Engineer: The chemical problem here is a mixed surface. Helices on the target present greasy leucine, isoleucine, phenylalanine and tyrosine side chains, but acidic, basic and small polar residues sit among them. A binder has to cover the greasy part without stranding the polar groups. The target is a DUF2383 domain-containing protein from Salinimicrobium, and the binder is a nanobody. Both are numbered straight along the chains shown, not by an antibody scheme.
Target sequence: MNHSKIRERSLRQLLEDNFKVARHCRKIAEHVIDASLKYYFQNIASRRSQFAMEIAEEISYYGGKEPYMSSSSYDRNRMETGIDDQAAAIKKALKIHKESLQSYQDALCRIHEGSCREILLRHKAFIENAIFELKSIKTLLKYVPTNTRNSSKERAI
Starting nanobody: QVQLVESGGGLVQAGGSLRLSCAASGANEAFYLFTWFRQAPGKEREFVAAVLLNGSFKTYLPSVKGRFTISRDNAKNTVYLQMSSLKPEDTAVYYCGGGDPGYEELDDLFYYWGQGTQVTVSS

Predicted structure:
């Protein structure tokens, strides 16, 4: 497989991975109760969608056919359980970010130069920072008491 | 040898203000997570506020939101808790906590605790 084919294959995999991460984070944001966590995951989802678009532009720049959204790389029902548990949601988010970091590291081993390498290095730095942030939030959740049932009989208004 | 030292506690009348500080000594880098907890006599320790390294995430106990503000100075590795509109129920020992980023296969930060500072709010 020549260098151009290896580059395109790597970029298409990262494109799919970024959309996957964005969808997972968007799902988390929809279901978490804490407003700060909701905003945090909305921002991650937005940034990872932007990464996918930047990668799509690189594929086109190198003469590849324009990327399309493949439904075969997406399972709409895989991220529906456990979302009521904020700790489980953070743990899942951490796992998918670590997998994404590995995918970027693998791609950078194959892509040695050019504008796409610079873009991937910038993406990797964001993902590394997100991993540390998620570790910090996971640690925080160990110290925040779990919600106790409200004994006041308050109902949704 | 990392130590967290709280300061700024004291006696204040209801409606008053205090600023708590917590400096991390012996750390080579800014903590990724700072927290404040409090414990009133005979009660369990209660979360108050947290802030991440660059301020990208802050969160508060609902009963203090809008009255307390957490902030940090990364160059000094110091976290602050600005408390305003203080109420007698805010009376407690306030503990600061901090997590140092770990380079480990473990997913958790190393976490340190201070000795606490007394805040007393009189009516």
């Amino acid at each position: 497989m020549n260098h151009s084919k290896i580059r395109e294959r790597s970029l298409r995999q990262l494109l799919e991975d970024n959309f996957k991460v964005a969808r997972h984070c968007r799902k988390i944001a929809e279901h978490v109760i804490d407003a700060s966590l909701k905003y945090y995951f909305q921002n991650i989802a937005s940034r990872r969608s932007q990464f996918a678009m930047e990668i799509a532009e690189e594929i086109s720049y190198y003469g590849g056919k324009e990327p399309y959204m493949s439904s075969s790389s997406y399972d709409r029902n895989r991220m529906e359980t456990g979302i009521d548990d904020q700790a489980a949601a953070i743990k899942k988010a951490l796992k998918i970010h670590k997998e994404s970091l590995q995918s970027y590291q693998d791609a950078l081993c194959r892509i040695h130069e050019g504008s796409c390498r610079e873009i991937l290095l910038r993406h990797k730095a964001f993902i590394e920072n997100a991993i540390f942030e998620l570790k910090s939030i996971k640690t925080l959740l160990k110290y925040v008491p779990t919600n106790t049932r409200n004994s006041s009989k308050e109902r949704a208004i | 040898q990392v130590q967290l030292v709280e300061s700024g506690g004291g006696l204040v009348q209801a409606g008053g203000s205090l600023r708590l500080s917590c400096a991390a000594s012996g750390a080579n880098e800014a903590f990724y997570l700072f927290t404040w907890f409090r414990q009133a006599p005979g009660k369990e320790r209660e979360f108050v506020a947290a802030v991440l390294l660059n301020g990208s995430f802050k969160t508060y106990l609902p009963s203090v939101k809008g009255r307390f503000t957490i902030s940090r100075d990364n160059a000094k590795n110091t976290v602050y808790l600005q408390m305003s509109s203080l109420k007698p129920e805010d009376t407690a020992v306030y503990y600061c906590g901090g997590g140092d980023p770990g380079y480990e296969e473990l997913d958790d930060l190393f976490y340190y605790w201070g000795q606490g500072t007394q805040v007393t709010v009189s009516s």

Analyst: One caution first: the structures and the shifts in binding are all a model's calculations, and none has been measured. The starting design is the current lead until a variant displaces it.

Engineer: Begin with a double swap: glutamine in place of Phe57 in CDR2, and asparagine in place of Leu109 in CDR3. Claim: this variant and the current lead bind about equally. True or false?

Analyst: False; the variant is predicted to bind far worse, so the lead stays. In the lead, Phe57 lies against the target's Ser36, Leu37 and Ile137, while Leu109 touches Ser136 and makes a backbone hydrogen bond to Thr139. The model can't place either replacement reliably. Both swaps put a polar amide where a greasy side chain was, which probably suits this surface poorly, but the pair doesn't show which one matters more.

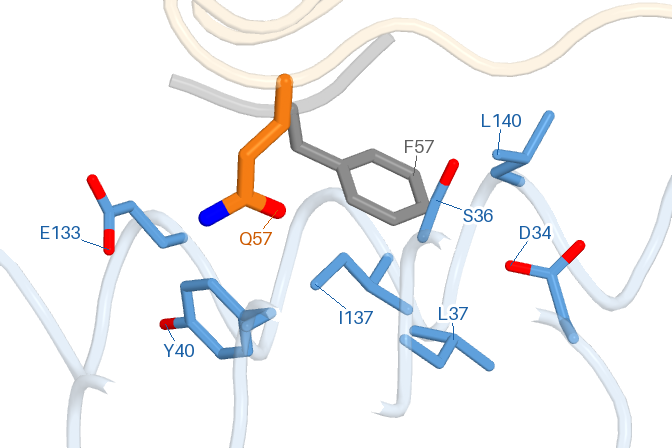
Glutamine in place of Phe57, laid onto the earlier design's pose, with the old side chain gray, the new one orange and target residues including Ser36, Leu37 and Ile137 blue. Throughout, dashed lines are the polar contacts of just the one model drawn; the text counts only contacts that most of the models share.

Engineer: Next, two neighbors in CDR2: valine in place of Asn54 and serine in place of Gly55. A help, a hindrance, or neither for binding the target?

Analyst: A big help, by prediction, and this variant becomes the current lead. Neither original residue has a steady contact. Now Val54 rests on the target's Asn129, and Ser55 touches Tyr40 and hydrogen-bonds to Glu133 through both its backbone and its side chain. The binder shifts, losing Ser56's hydrogen bond to Glu133 and Asp108's salt bridge with Lys142. The new polar partner for Glu133 may contribute, though the two swaps can't be separated.

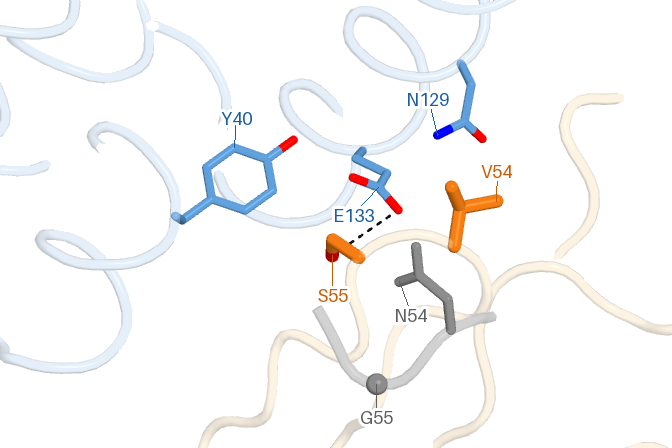
Serine in place of Gly55 and valine in place of Asn54, with the old binder laid onto the new pose and the target's Tyr40, Asn129 and Glu133 drawn.

Engineer: Now histidine in place of Ser55, together with glutamate in place of Asp100 in CDR3. Tighter, looser, or the same?

Analyst: Looser, and by a wide margin in the model; the lead stays. Ser55 has its contacts with the target's Tyr40 and Glu133, whereas Asp100 only grazes Phe132. Neither new side chain gets a trustworthy position. Histidine is much bulkier than serine and may not fit the same space, but the second swap leaves that unproven.

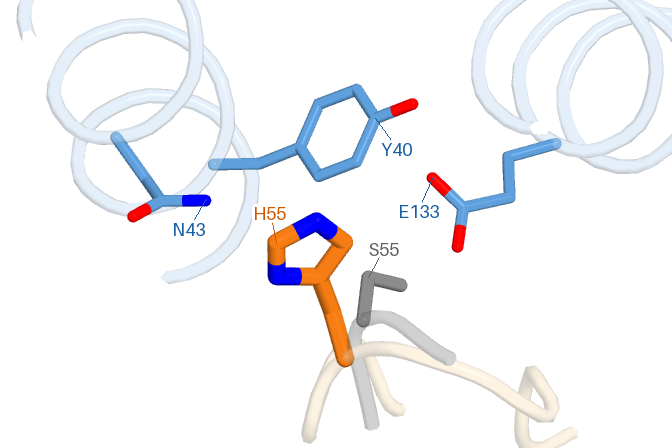
Histidine in place of Ser55, with the target's Tyr40, Asn43 and Glu133 drawn.

Engineer: A single swap, then: asparagine in place of Thr59, at the end of CDR2. Claim: it binds about as well as the current lead. True or false?

Analyst: False; it is predicted to bind far worse, and the lead is unchanged. Thr59 sits against the target's Leu140. Asn59 makes only marginal contact there and with Asp34, and the binder shifts, costing Pro62 its contact with Val144. Asparagine's more polar side chain is probably a poorer match for Leu140.

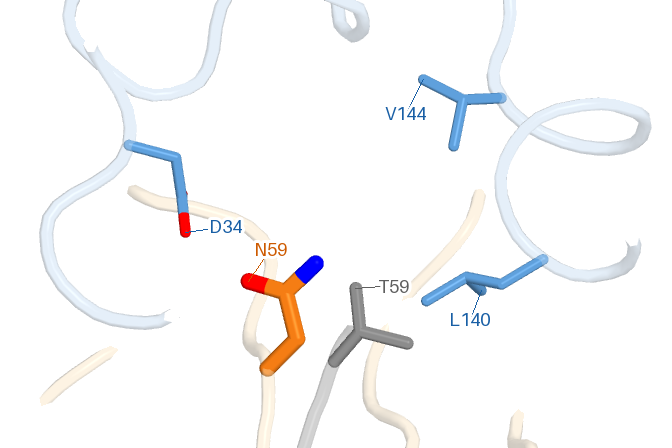
Asparagine in place of Thr59, with the target's Asp34, Leu140 and Val144 drawn.

Engineer: Consider aspartate in place of Glu105 in CDR3, which keeps the charge on a shorter side chain. A help, a hindrance, or neither?

Analyst: Neither, according to the model, so the lead stays. Neither the glutamate nor the aspartate has a steady contact with the target. A small shift has Leu109 trade the target's Thr139 for Phe132. With no contact at stake, a small change in length probably matters little.

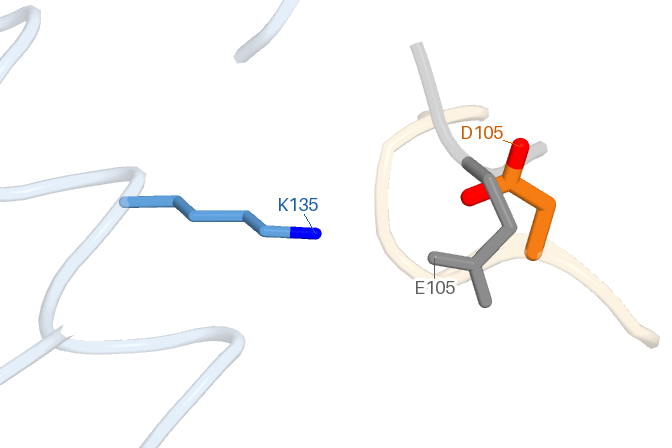
Aspartate in place of Glu105, with the target's Lys135 drawn.

Engineer: Let me isolate an earlier swap: glutamine in place of Phe57, alone. Tighter, looser, or the same?

Analyst: Much looser, by prediction; the lead stays. In the current lead, Phe57 covers the target's Ser36, Leu37, Tyr40 and Ile137. Gln57 keeps only Ser36. The binder shifts and picks up other contacts, including a backbone hydrogen bond from Leu106 to Lys135, but they don't make up the loss. The likely reason is that a polar amide can't replace a greasy ring here.

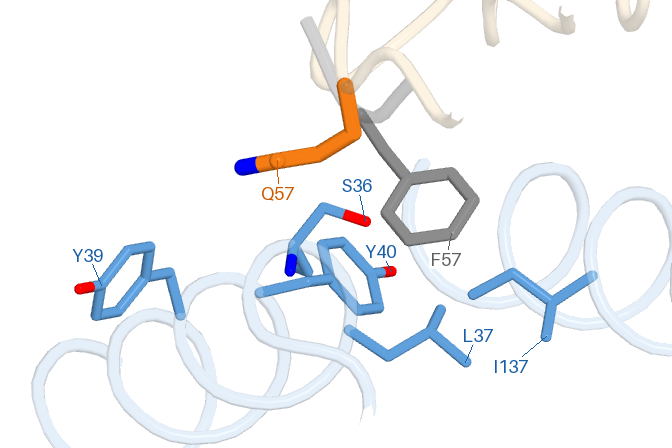
Glutamine in place of Phe57, with the target's Ser36, Leu37, Tyr39, Tyr40 and Ile137 drawn.

Engineer: And glycine in place of Phe57? Claim: it binds about equally to the current lead. True or false?

Analyst: False; the model expects it to bind far worse, and the lead holds. Phe57's four target neighbors are the same as before, but the pose around Gly57 is too uncertain to read. Glycine has no side chain to cover them, which probably accounts for much of the loss.

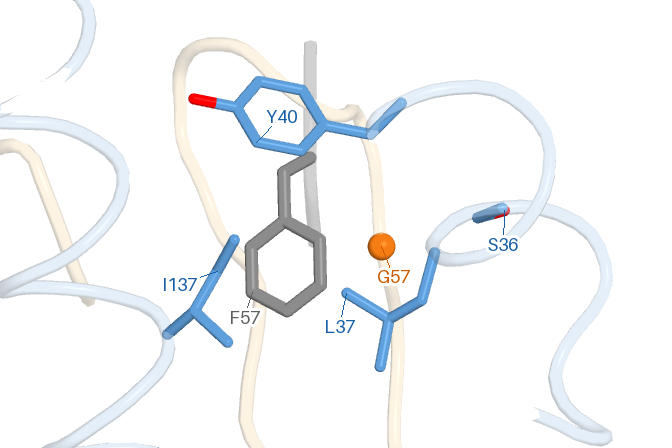
Glycine in place of Phe57, with the target's Ser36, Leu37, Tyr40 and Ile137 drawn.

Engineer: Another pair: leucine in place of Val54 in CDR2 and phenylalanine in place of Tyr111 in CDR3. A help, a hindrance, or neither?

Analyst: A hindrance, by prediction, so the lead is kept. The contacts don't explain it. Leu54 still touches the target's Asn129 as Val54 does, residue 111 has no steady contact either way, and Asp107 even gains a salt bridge with Lys98. Nor can the loss be assigned to one swap.

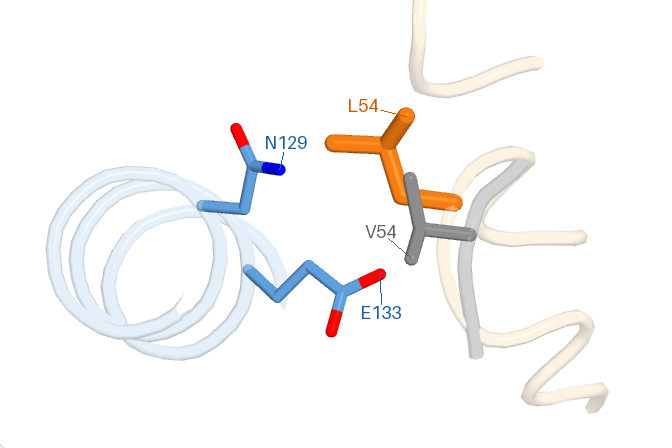
Leucine in place of Val54, with the target's Asn129 and Glu133 drawn.

Engineer: Proline in place of Leu109, on its own. Tighter, looser, or the same?

Analyst: The same, as far as the model can tell, and the lead stays. Leu109 touches the target's Ser136 and Thr139, and so does Pro109. Proline is also nonpolar, which may be enough to keep this contact.

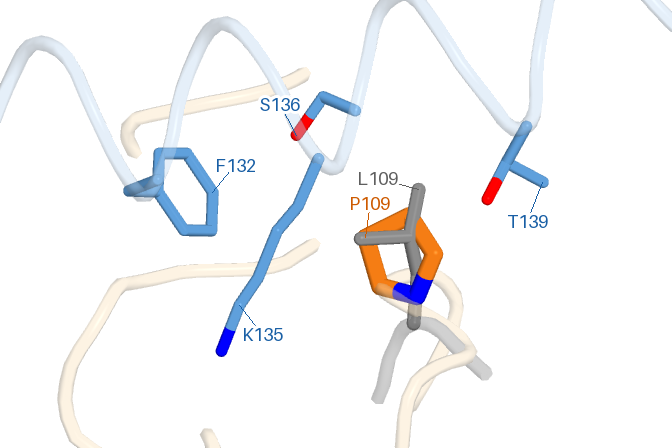
Proline in place of Leu109, with the target's Phe132, Lys135, Ser136 and Thr139 drawn.

Engineer: Back to CDR2, with isoleucine in place of Phe57 and glutamine in place of Lys58. Claim: the variant matches the current lead. True or false?

Analyst: False; it is predicted to bind far worse, and the lead remains. Ile57 keeps the target's Ser36, Leu37 and Tyr40 but loses Ile137. Residue 58 makes only slight contact with Ser36 before and after. Isoleucine is greasy but smaller than phenylalanine and has no ring, so it may cover too little, though Gln58 could share the blame.

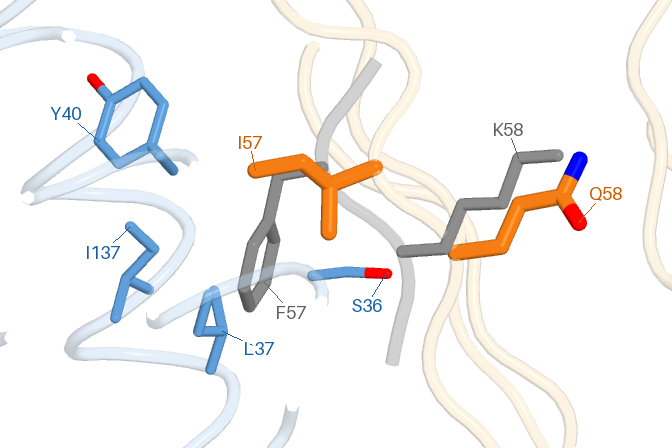
Isoleucine in place of Phe57 and glutamine in place of Lys58, with the target's Ser36, Leu37, Tyr40 and Ile137 drawn.

Engineer: Try phenylalanine in place of Leu52, also in CDR2. A help, a hindrance, or neither?

Analyst: A help, by prediction, and this variant becomes the current lead, keeping Val54 and Ser55. Leu52 touches the target's Glu133 and Ile137; Phe52 touches those plus Phe132 and Ser136. The shifted pose gives up some contacts, among them Ala50 and Thr59 with Leu140, and gains others, such as Glu46 with Pro145. The larger aromatic side chain probably helps by covering more of the surface.

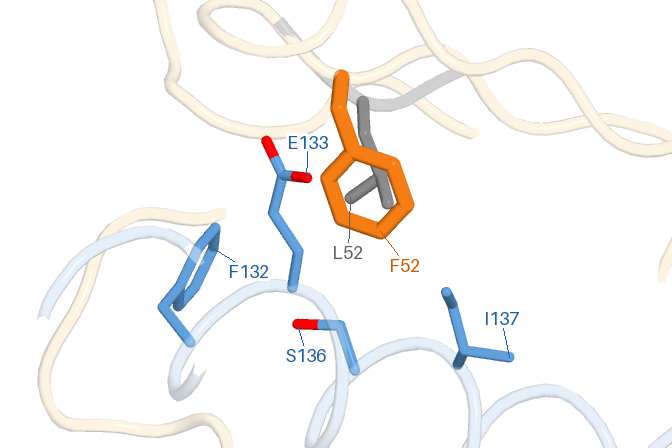
Phenylalanine in place of Leu52, with the target's Phe132, Glu133, Ser136 and Ile137 drawn.

Engineer: Now asparagine in place of Leu33 in CDR1, with isoleucine in place of Leu109. Tighter, looser, or the same?

Analyst: Looser, and the predicted drop is large; the lead stays. Leu33 lies on the target's Phe132, and Leu109 on Ser136, Thr139 and Leu140. Neither replacement is placed with confidence. Polar Asn33 is probably a poor partner for Phe132, but the pair doesn't isolate its effect.

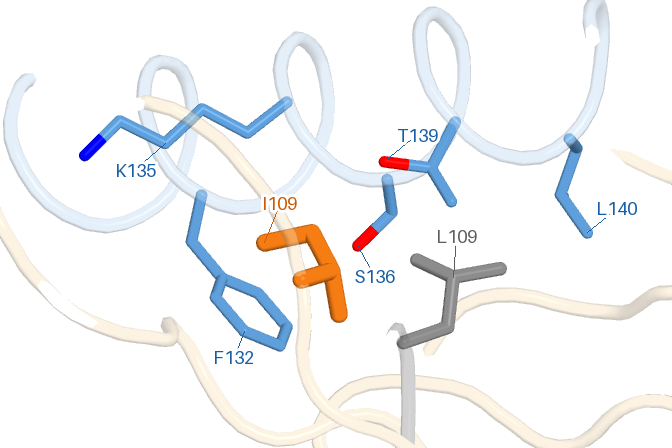
Isoleucine in place of Leu109, with the target's Phe132, Lys135, Ser136, Thr139 and Leu140 drawn.

Engineer: Serine in place of Asp100 removes a charge from CDR3. Claim: it binds about as well as the current lead. True or false?

Analyst: True, about equally in the model, so the lead is unchanged. Both residues only skim the target's Phe132, so little probably depends on this side chain. Elsewhere, Glu104 loses Phe132 and Glu105 loses its salt bridge with Lys135, with no predicted penalty overall.

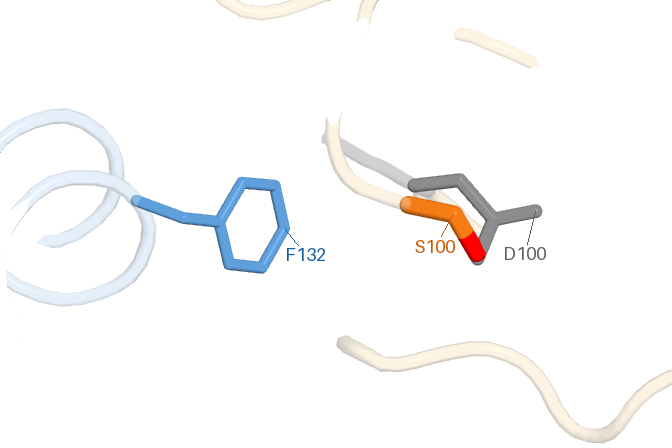
Serine in place of Asp100, with the target's Phe132 drawn.

Engineer: What about tyrosine in place of Phe52, which adds a hydroxyl to the ring? A help, a hindrance, or neither?

Analyst: Neither, really, on the model's estimate; the lead stays. Tyr52 keeps all four of Phe52's target contacts and adds side-chain hydrogen bonds to Ser136 and to the backbone of Ile137. Meanwhile Glu104 loses Phe132 and Lys135, and Glu105 loses its salt bridge with Lys135. The gains and losses may simply offset each other.

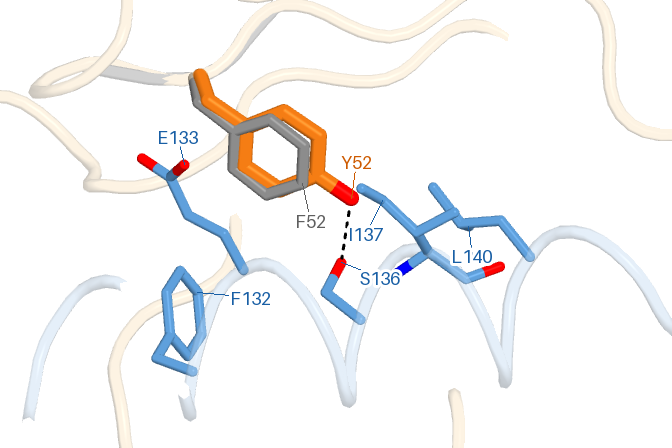
Tyrosine in place of Phe52, with the target's Phe132, Glu133, Ser136, Ile137 and Leu140 drawn.

Engineer: Same position, different chemistry: asparagine in place of Phe52, plus tryptophan in place of Glu104 in CDR3. Tighter, looser, or the same?

Analyst: Far looser, by prediction, and the lead holds. Phe52 has its four target contacts, and Glu104 touches Phe132 and Lys135. The model can't settle either new side chain. Asparagine is small and polar where a ring does well, a plausible cause, but Trp104 may contribute too.

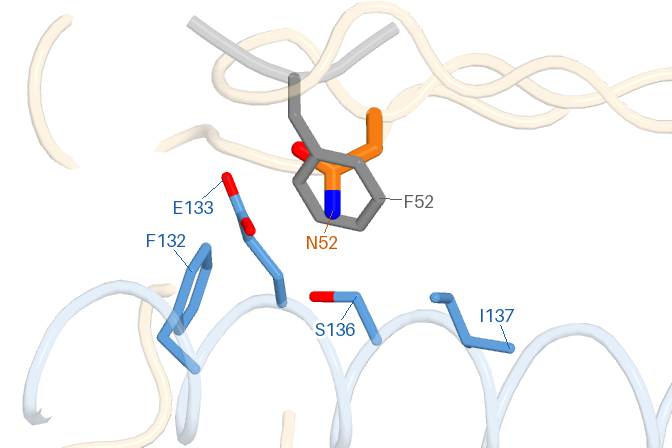
Asparagine in place of Phe52, with the target's Phe132, Glu133, Ser136 and Ile137 drawn.

Engineer: Arginine in place of Pro101 in CDR3. Claim: this variant and the current lead bind about equally. True or false?

Analyst: False; it is predicted to bind worse, so the lead stays. Arg101 still touches the target's Phe132, as Pro101 does. The pose shifts, and Glu46 loses Pro145 while Glu104 loses Phe132 and Lys135. Those losses might matter, but the contacts don't settle the cause.

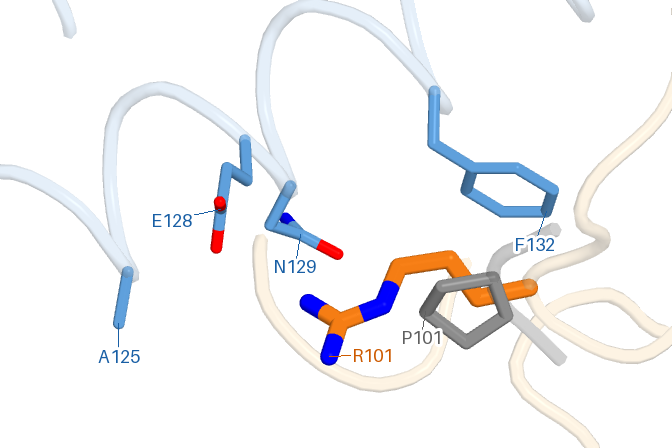
Arginine in place of Pro101, with the target's Ala125, Glu128, Asn129 and Phe132 drawn.

Engineer: Two adjacent CDR3 swaps: lysine in place of Leu109 and tyrosine in place of Phe110. A help, a hindrance, or neither?

Analyst: A hindrance, by prediction; the lead stays. Leu109's contacts with the target's Ser136, Thr139 and Leu140 disappear, as does Phe110's slight touch on Leu140. A charged lysine is probably ill suited to the greasy part of this patch, though Tyr110 came along with it.

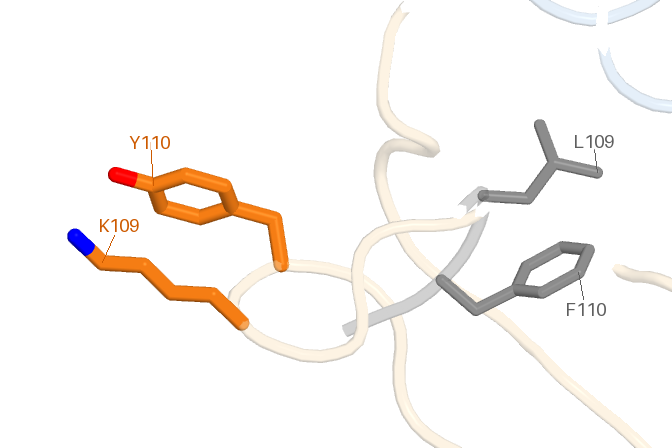
Lysine in place of Leu109 and tyrosine in place of Phe110, with the old binder laid onto the new pose and no target residue close enough to be drawn.

Engineer: Arginine in place of Pro101 again, now with asparagine in place of Asp100. Tighter, looser, or the same?

Analyst: The same, in the model's view, and the lead is kept. Both new residues touch the target's Phe132 much as the old ones do. Glu104 again loses Phe132 and Lys135, this time without a predicted drop, so those losses alone don't explain the result for arginine by itself. Asn100 may offset the arginine, but the contacts don't show how.

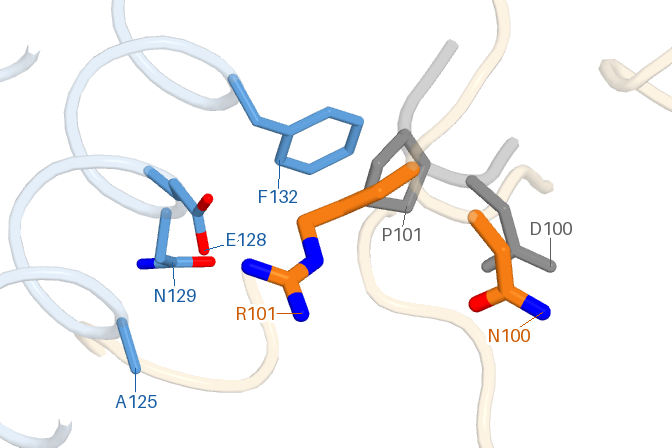
Arginine in place of Pro101 and asparagine in place of Asp100, with the target's Ala125, Glu128, Asn129 and Phe132 drawn.

Engineer: So which design finishes on top?

Analyst: The one carrying Phe52, Val54 and Ser55, predicted to bind far better than the starting nanobody.
Final nanobody: QVQLVESGGGLVQAGGSLRLSCAASGANEAFYLFTWFRQAPGKEREFVAAVFLVSSFKTYLPSVKGRFTISRDNAKNTVYLQMSSLKPEDTAVYYCGGGDPGYEELDDLFYYWGQGTQVTVSS

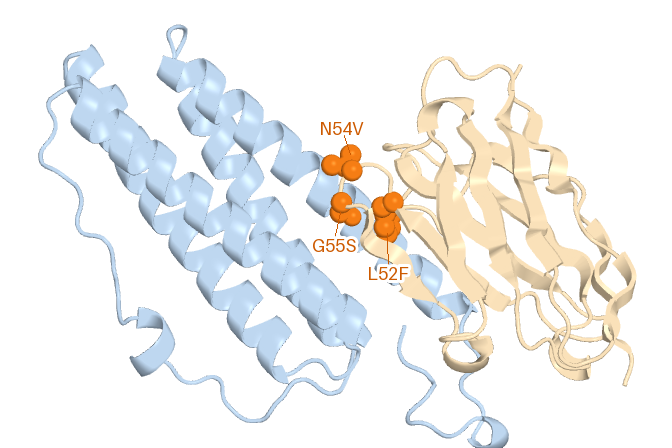
The whole final complex, with the target pale blue, the binder pale orange and the side chains that differ from the start shown as orange spheres.

Engineer: What does this target want from a binder?

Analyst: The predictions favor a greasy, largely aromatic CDR2 with a polar residue placed at Glu133. Position 57 is the clearest case: keep phenylalanine, against the target's Ser36, Leu37, Tyr40 and Ile137. Glutamine and glycine each fare far worse alone, and isoleucine does so alongside a second swap. Position 52 wants an aromatic ring; phenylalanine beats leucine, and tyrosine does equally well.

Valine at 54 and serine at 55 are favored as a pair, with Ser55 serving Glu133. Leucine at 54 and histidine at 55 look worse, but each was tested with another swap. Threonine at 59 is worth keeping, since asparagine alone costs a lot.

In CDR3, position 109 accepts leucine or proline. Polar or charged replacements there coincide with losses, always in company. Position 100 tolerates serine, while arginine at 101 is best avoided unless its neighbor changes too. Glu105's salt bridge with Lys135 appears dispensable, because variants that lose it can hold level.

Above all, avoid putting small or polar side chains where the CDR2 rings cover the helices.